# Swapping residues in an antibody Fv against S100-A10

The surface this antibody covers on protein S100-A10, from colubroid snakes, is mostly helical. It has a hydrophobic patch of leucine, isoleucine and glycine, next to a helix and loop rich in charged side chains. All structures and outcomes here are computed predictions, and none has been checked by experiment.

Target sequence: MPSQLEHAMETVMFTFHKFAGDKNYLTKEDLRVLMEKEVPGYMENQKDPMAIDRIMKNLEECRDGKISFEGYLSLFAGLTNGCNEYYIKKMKPTGKKF

Starting Fv: VH: DVQLQESGPGLVKPSQSLSLTCSVTGYPDNPFFIVNWIRQFPGNKLEWMGYINFIGKTRYNPSLKNRVSITRDTSKNQFFLKLNSVTAEDTARYYCTREDAGGVYWGQGTLVTVSA VL: DIVMTQSQKFMSTSVGDRVSITCKASQNVNDYLAWYQQKPGQSPKLLIYSASKRETGVPDRFTGSGSGTDFTLTINNMKSEDLADYFCQQDRSFPFTFGAGTKLELK

In silico complex, binder last:
């Protein structure tokens, strides 16, 4: 049986293909829909309607309107970095005793 | 609230290396960022030197002929520029910039003079 | 490299005027075009990104238009604080490149 971590990696991969389809890349619209459906907590904190445009630009390797699977993995790196920074600042208090 | 501050030596001798630090503070939780290094020559011409992104991936201006490297220290939220084999033509004001979901932010820039 | 040409190095204008600054790319950059304002002694400030979208805090008298290779920054109802250098920049293709700038001056 796959571990929970292995299941999470499979979910990441299948989520990409669900939105990319047979073309094997995400357009800006594909990314917008993916983020609204799959990461709604992050999207609720985005007040600037242009946030998706800026995010996509920083994920594009070739600035051609396409996000490859590698670019999509960078999305997860950024989201996980954000979660980790929140955890360190809010949930892992400095100087607390056990 | 994002603030960038460039620092480093203002005077560098020809053939040596120029090394600058960009310190970033006050940034919101916007994890999809790029940090650029951009220089402005006497006469106001702007040149993009390269960037480093939020996973450490770099891109460089080919006009710099591999003299440039950009690195980071994620624990200090600092970004570094190194430019090797400098000449008088490298005299410029050097800026670091950050682009993220919240916008585009520029440091004040630091003047570097290359002179014997 | 994509060459960004601002054919007007200097433009004389008056307070209240409508001013148009042009920028031409040597190759198609779609809408990956930014406009920067720089006042003496200051760093560049982003005004317009994606050819036509205003950065937060930029007055609505600044508008960007165009796509592909021909771009325009328009200042409606010019104010004295708008006297500055203006640069276009493409960020579609590496290396990212800037125009040589247009200095806006009072008549």
């Amino acid at each position: 049986m796959p571990s929970q971590l292995e299941h999470a990696m499979e979910t990441v991969m299948f989520t990409f293909h669900k939105f990319a389809g047979d073309k094997n890349y995400l357009t800006k619209e594909d990314l917008r829909v993916l983020m609204e459906k799959e990461v709604p907590g992050y999207m609720e904190n985005q007040k600037d309607p242009m946030a998706i445009d800026r995010i996509m630009k920083n994920l594009e390797e070739c600035r051609d309107g396409k996000i490859s699977f590698e670019g999509y993995l960078s999305l997860f790196a950024g989201l996980t970095n954000g979660c980790n920074e929140y955890y360190i600042k809010k949930m892992k208090p400095t100087g607390k005793k056990f | 609230d994002v603030q960038l501050q460039e620092s480093g030596p203002g005077l560098v001798k020809p053939s040596q290396s120029l090394s600058l630090t960009c310190s970033v503070t006050g940034y919101p939780d916007n994890p999809f960022f790029i940090v650029n290094w951009i220089r402005q020559f006497p006469g106001n011409k702007l040149e993009w030197m390269g960037y480093i992104n939020f996973i450490g991936k770099t891109r460089y201006n080919p006009s710099l002929k591999n003299r440039v490297s950009i690195t980071r220290d994620t624990s200090k939220n600092q970004f570094f520029l190194k430019l090797n084999s400098v000449t008088a033509e490298d005299t410029a004001r050097y800026y670091c910039t950050r682009e993220d979901a919240g916008g585009v932010y520029w440091g004040q820039g630091t003047l570097v003079t290359v002179s014997a | 490299d994509i060459v960004m040409t601002q054919s007007q190095k200097f433009m004389s204008t008056s307070v209240g005027d409508r001013v148009s600054i042009t920028c031409k790319a040597s190759q198609n950059v779609n809408d990956y075009l930014a406009w920067y304002q720089q006042k003496p002694g200051q760093s560049p400030k982003l005004l317009i990104y994606s050819a036509s979208k205003r950065e937060t805090g930029v007055p609505d008298r600044f508008t960007g238009s165009g796509s592909g290779t021909d771009f325009t920054l328009t200042i409606n109802n010019m104010k004295s604080e708008d006297l500055a250098d203006y640069f276009c920049q493409q960020d579609r293709s590496f290396p990212f490149t800037f125009g040589a700038g247009t200095k806006l001056e009072l008549k």

Binder residues are marked HC (heavy chain) or LC (light chain), and unmarked residues belong to the target. Numbering runs sequentially along each chain.

At the start, HC Pro31, HC Phe32 and HC Phe54 cover the patch around Gly78. On the charged side, HC Glu99 pairs with Lys57, LC Glu55 with Arg54, LC Lys53 with Asp53, and LC Asp91 with Lys57 and Arg63. Each variant is built on and compared with the incumbent, the best design so far.

## HC Phe54Ser

HC Phe54, in CDR-H2, lies against Ser74 and Gly78. With serine there, predicted affinity decreases sharply, and the swap is dropped. The model cannot place this variant reliably. Glycine leaves a helix face open for a ring to cover, and serine is probably too small and polar for that job.

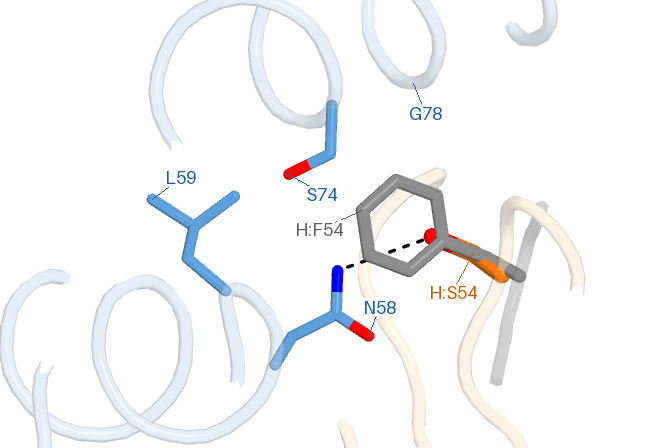
HC Phe54Ser near Ser74 and Gly78, with the old side chain in gray, the new one in orange and target residues in blue. Each close-up shows one of several predicted models, with close polar atoms joined by dashes; the text goes by what most predictions agree on, which may be fewer bonds.

## HC Gly103Trp + LC Tyr49Gln

HC Gly103, in CDR-H3, only grazes Arg54, while the framework residue LC Tyr49 rests on Met50 and Arg54 and hydrogen-bonds to the latter. The pair makes a far poorer predicted binder and is discarded. No dependable pose emerges. Crowding by tryptophan or lost tyrosine contacts could be responsible, but the two cannot be separated.

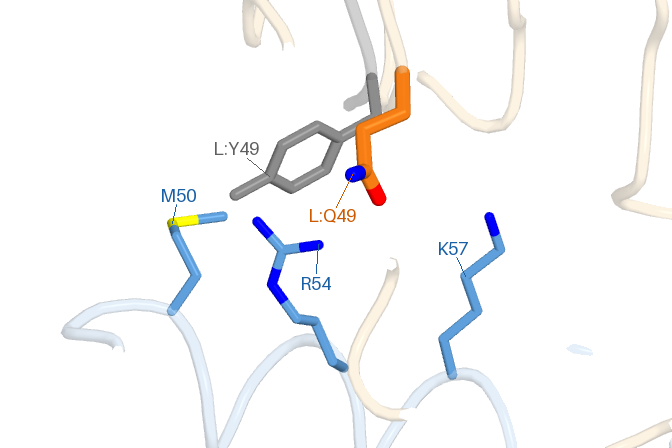
LC Tyr49Gln beside Met50, Arg54 and Lys57.

## HC Tyr27Phe

HC Tyr27, in CDR-H1, has no lasting contact with the target. Removing its hydroxyl leaves predicted affinity about level, so the incumbent stays. The phenylalanine just brushes Lys89, which suggests a peripheral position.

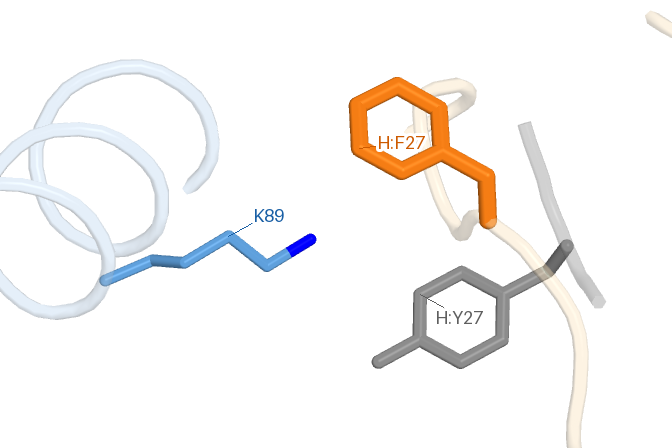
HC Tyr27Phe near Lys89, with the old binder overlaid on the new pose.

## HC Asn30Thr + HC Ile34Lys

Both swaps are in CDR-H1, where HC Asn30 skims Tyr42 and Gln46 and HC Ile34 sits against Asn58. By the model, this variant is much less likely to bind, and it is set aside. Its placement is too uncertain to read contacts from. A lysine near Lys57 and Arg63 may be repelled, though the threonine could also contribute.

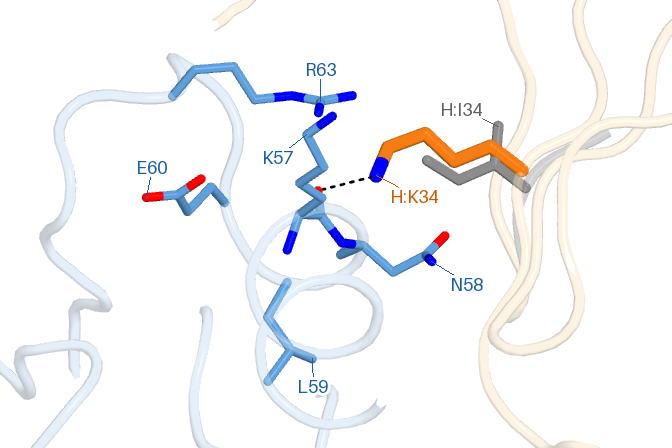
HC Ile34Lys near Lys57, Asn58 and Arg63.

## HC Phe54Tyr

This swap adds a hydroxyl to the ring covering Ser74 and Gly78. The predicted stability of the complex hardly moves, and phenylalanine is retained. Tyrosine keeps both contacts and hydrogen-bonds to the Ser74 backbone, so the shared ring appears to matter more than the extra bond.

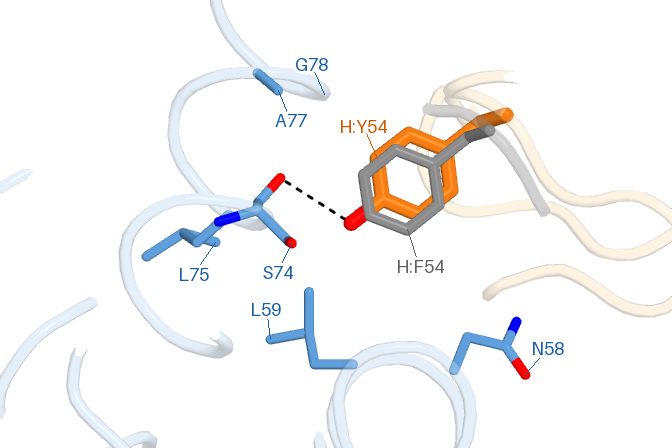
HC Phe54Tyr with Ser74, Ala77 and Gly78.

## HC Phe32Leu

HC Phe32 reaches from CDR-H1 into a pocket formed by Tyr42, Ile55, Leu59, Leu75, Gly78 and Leu79, while its backbone hydrogen-bonds to Asn58. With leucine, predicted affinity increases, and this variant becomes the incumbent.

Leucine gives up Tyr42 and Leu59 but keeps the rest, including the backbone bond, and neighboring HC Pro31 now meets Leu79. A smaller hydrophobic side chain may let the loop settle more comfortably, even though it touches less of the pocket.

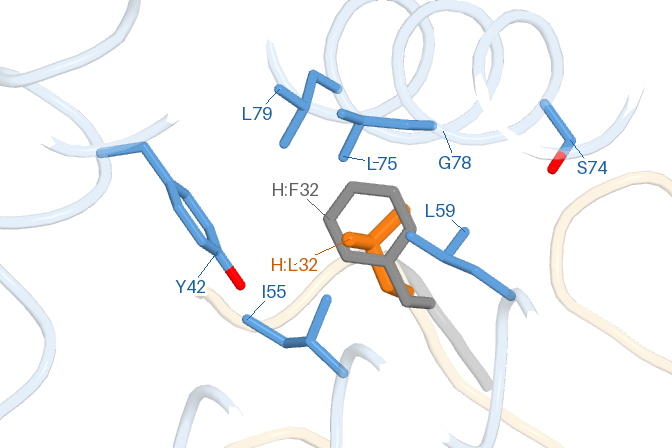
HC Phe32Leu among Tyr42, Ile55, Leu59, Leu75, Gly78 and Leu79.

## LC Asn30Ser

LC Asn30, in CDR-L1, does not consistently reach the target. The serine variant is about as likely to bind, by the model, and is not adopted. Serine makes no stable contact either. LC Arg92 gains a hydrogen bond to the Arg63 backbone, with no evident benefit.

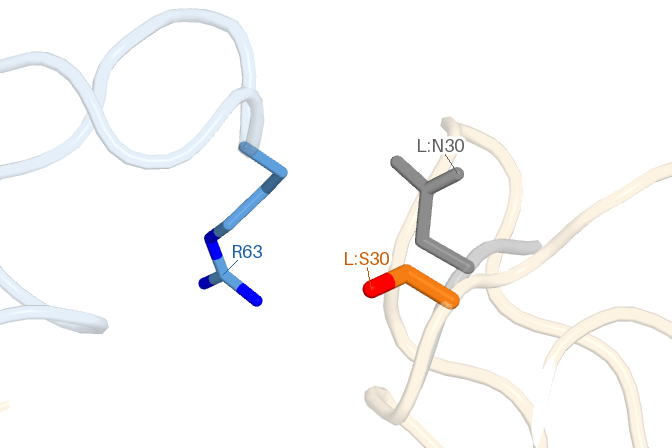
LC Asn30Ser shown with Arg63.

## HC Ile34Leu

Here the isoleucine against Asn58 is exchanged for its isomer. Predicted affinity is essentially unchanged, and the incumbent stands. Leucine also leans on Asn58, so the position seems tolerant of where the side chain branches.

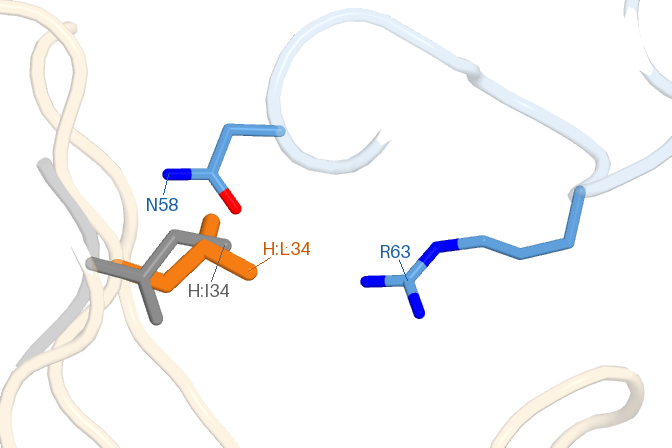
HC Ile34Leu near Asn58 and Arg63.

## LC Tyr49Pro

In the incumbent, LC Tyr49 lies across Met50 and Arg54. Proline is predicted to stabilize the complex, and the swap is carried forward.

Proline keeps only the Met50 contact, but elsewhere HC Lys57 forms a salt bridge with Glu61 and HC Ala101 reaches Ala51. Removing the bulky ring may let the Fv seat a little differently. Tyrosine is evidently dispensable here, so its loss alone is an unlikely explanation for the earlier result with HC Gly103Trp + LC Tyr49Gln.

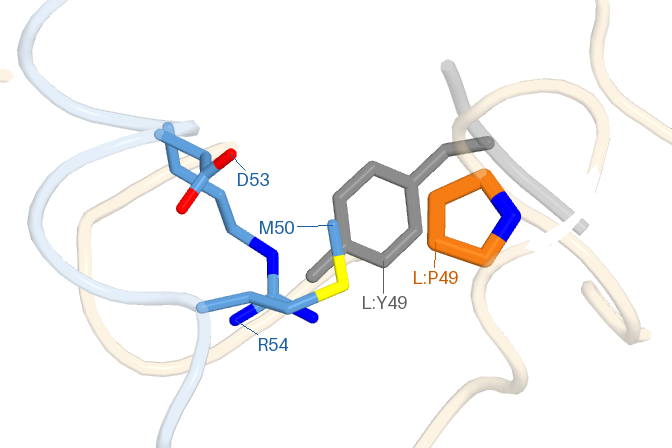
LC Tyr49Pro beside Met50, Asp53 and Arg54.

## HC Tyr27Trp + LC Tyr32Glu

HC Tyr27 still has no regular partner, whereas LC Tyr32, in CDR-L1, rests against Lys57 and Arg63 and hydrogen-bonds to Glu60. Together the swaps give a poorer predicted binder, and neither is kept.

The tryptophan reaches Lys89 and Lys90, but the glutamate holds no stable contact. The salt bridge from LC Asp91 to Arg63 and the backbone bond from HC Ala101 to Arg54 disappear, and LC Glu55 comes near the like-charged Asp48. New packing by LC Ser50 on Met50 and LC Phe94 on Arg63 does not compensate. Trading a ring for an acid near Glu60 is a plausible cause, although no variant isolates it.

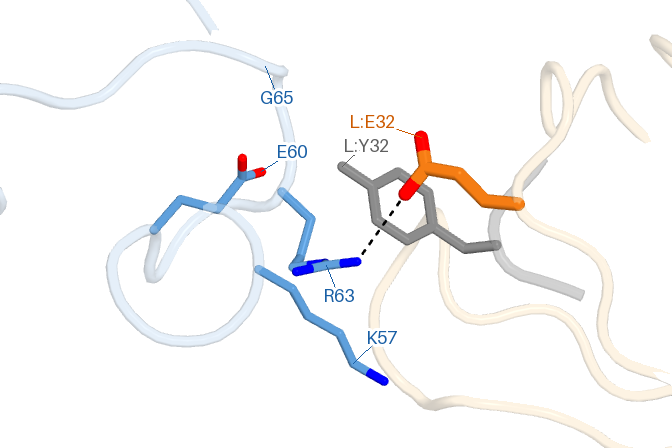
LC Tyr32Glu with Lys57, Glu60, Arg63 and Gly65.

## HC Phe54Ile

HC Phe54 now touches Leu59, Ser74 and Gly78, and its backbone bonds to Asn81. Isoleucine is predicted to destabilize the complex, so the ring stays.

Isoleucine contacts Ser74 and Asn58, bonding to the latter through its backbone, but no longer covers Gly78. Despite added packing on Lys57 and Arg54, the backbones of HC Leu32 and HC Glu99 lose their bonds to Asn58, as does that of HC Ala101 to Arg54. Taken with serine and tyrosine, this suggests that the site needs a flat ring as well as hydrophobicity.

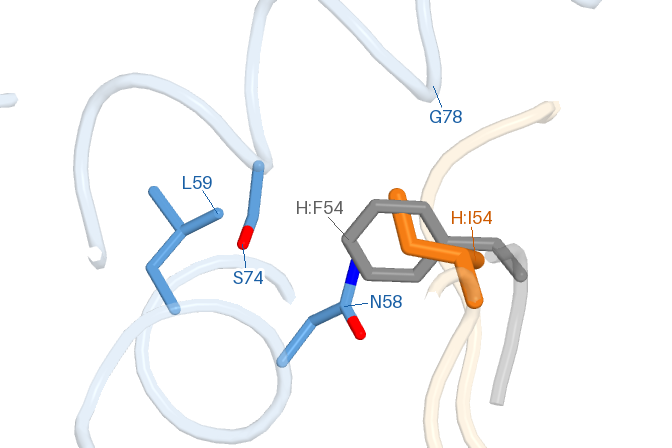
HC Phe54Ile near Asn58, Leu59, Ser74 and Gly78.

## HC Ile34Val + HC Glu99Ser

HC Ile34 touches Asn58, while HC Glu99, in CDR-H3, forms a salt bridge with Lys57 and a backbone hydrogen bond to Asn58. The result is a better predicted binder, and both swaps pass into the incumbent.

Valine and serine preserve the Asn58 interactions, though the salt bridge is gone. LC Tyr32 leaves Lys57, settles against Glu60 and bonds to the Gly65 backbone, while HC Ala101 trades Ala51 for Gln46. Smaller side chains may ease the fit around Asn58, but neither swap can be credited alone.

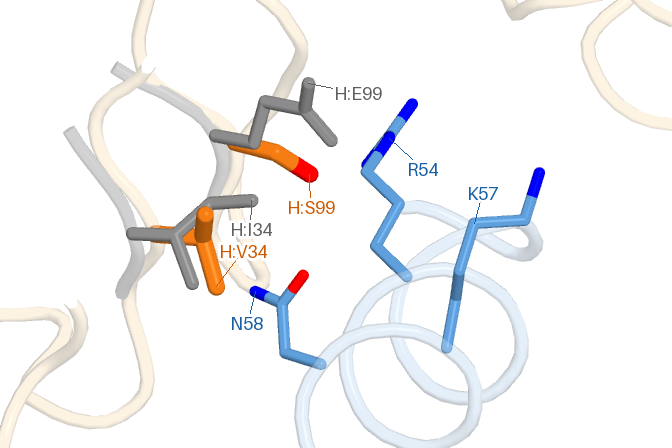
HC Ile34Val + HC Glu99Ser around Arg54, Lys57 and Asn58.

## HC Leu32Tyr

HC Leu32 nestles among Ile55, Leu75, Gly78 and Leu79, with its backbone bonded to Asn58. Predicted affinity decreases steeply with tyrosine, and leucine remains.

Tyrosine keeps those contacts, adds Tyr42 and Leu59, and bonds to the Leu75 backbone. Elsewhere, LC Tyr32 gains a bond to the Asp64 backbone, while HC Pro31 loses Leu79 and HC Ala101 loses Gln46. The contacts alone do not explain so large a drop. The ring may crowd the loop, and burying a hydroxyl may cost more than its bond repays.

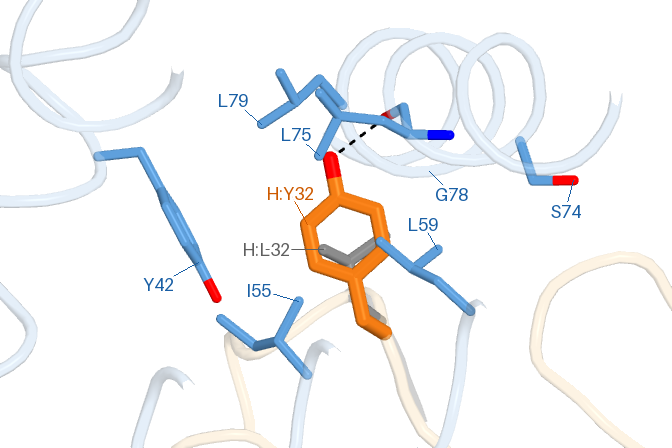
HC Leu32Tyr among Tyr42, Ile55, Leu59, Leu75 and Leu79.

## HC Gly102Phe

HC Gly102, in CDR-H3, makes only glancing contact with Gln46, Asp48 and Arg54. Phenylalanine yields a comparable predicted binder and is not taken up. Its ring takes over the Gln46 contact from HC Ala101. HC Asn30 gains a hydrogen bond to Tyr42, while HC Lys57 loses its bridge to Glu61, so gains and losses may cancel.

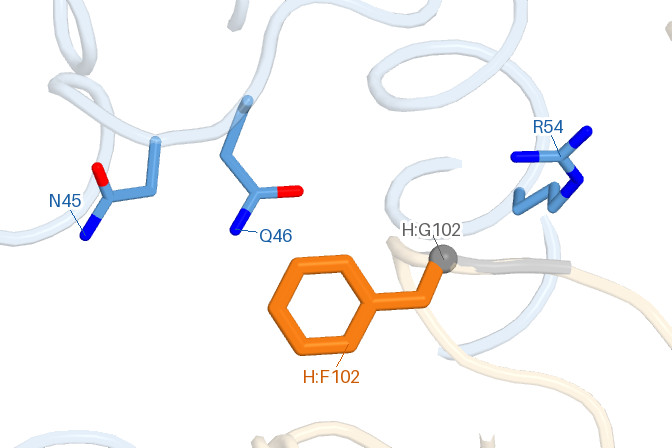
HC Gly102Phe near Asn45, Gln46 and Arg54.

## HC Ser99His

HC Ser99 holds Asn58 through its backbone. With histidine, predicted affinity stays about the same, and serine is kept. The backbone bond persists, which may explain why the side chain matters little. HC Tyr27 also bonds to Glu85, and LC Tyr32 regains Lys57.

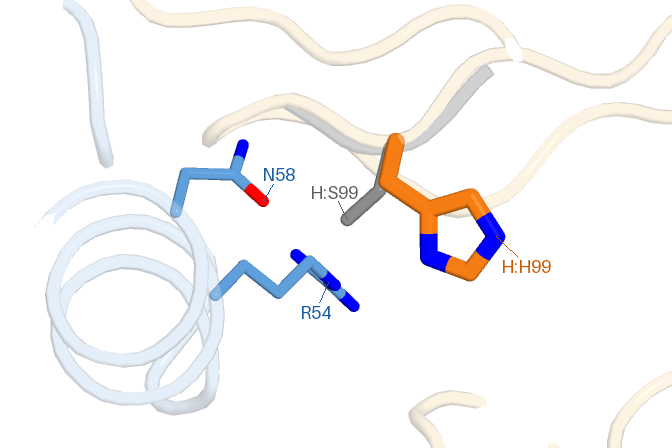
HC Ser99His beside Arg54 and Asn58.

## HC Phe32Leu + HC Ile34Val + HC Glu99Ser + LC Tyr49Pro

The best design overall carries these four swaps. It is a far better predicted binder than the starting Fv, and its interface is modelled with confidence.

Final Fv: VH: DVQLQESGPGLVKPSQSLSLTCSVTGYPDNPLFVVNWIRQFPGNKLEWMGYINFIGKTRYNPSLKNRVSITRDTSKNQFFLKLNSVTAEDTARYYCTRSDAGGVYWGQGTLVTVSA VL: DIVMTQSQKFMSTSVGDRVSITCKASQNVNDYLAWYQQKPGQSPKLLIPSASKRETGVPDRFTGSGSGTDFTLTINNMKSEDLADYFCQQDRSFPFTFGAGTKLELK

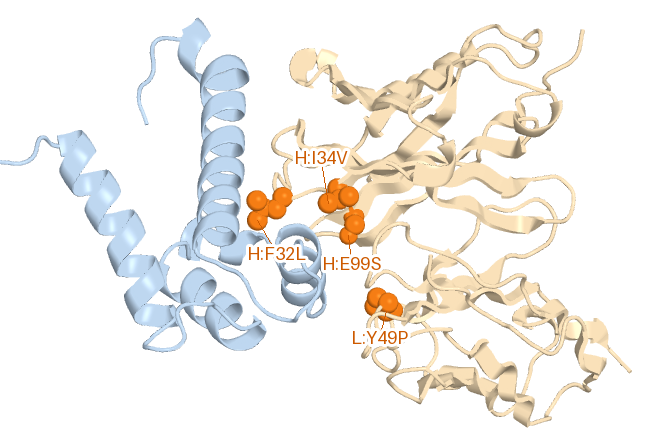
The final complex, with the target in pale blue, the binder in pale orange and side chains that differ from the start as orange spheres.

On the hydrophobic patch, the predictions favor a medium aliphatic side chain at HC 32, flanked by HC Pro31, and an aromatic ring at HC 54 over Ser74 and Gly78. Around Asn58 they favor backbone hydrogen bonds from HC 32 and HC 99, plus an aliphatic residue at HC 34. HC 99 need not be acidic. At LC 49 they prefer proline, whose backbone bonds to Lys57 in the final model.

On the charged side, the modelled interface relies on complementary partners: LC Asp91 for Lys57 and Arg63, LC Glu55 for Arg54, LC Lys53 for Asp53, and HC Lys57 and HC Arg59 for Glu61. LC Tyr32 spans the loop from Glu60 to Gly65.

The predictions argue against tyrosine at HC 32 and against serine or isoleucine at HC 54. Lysine at HC 34, tryptophan at HC 103 and glutamate at LC 32 are also suspect, though each appears only alongside another swap.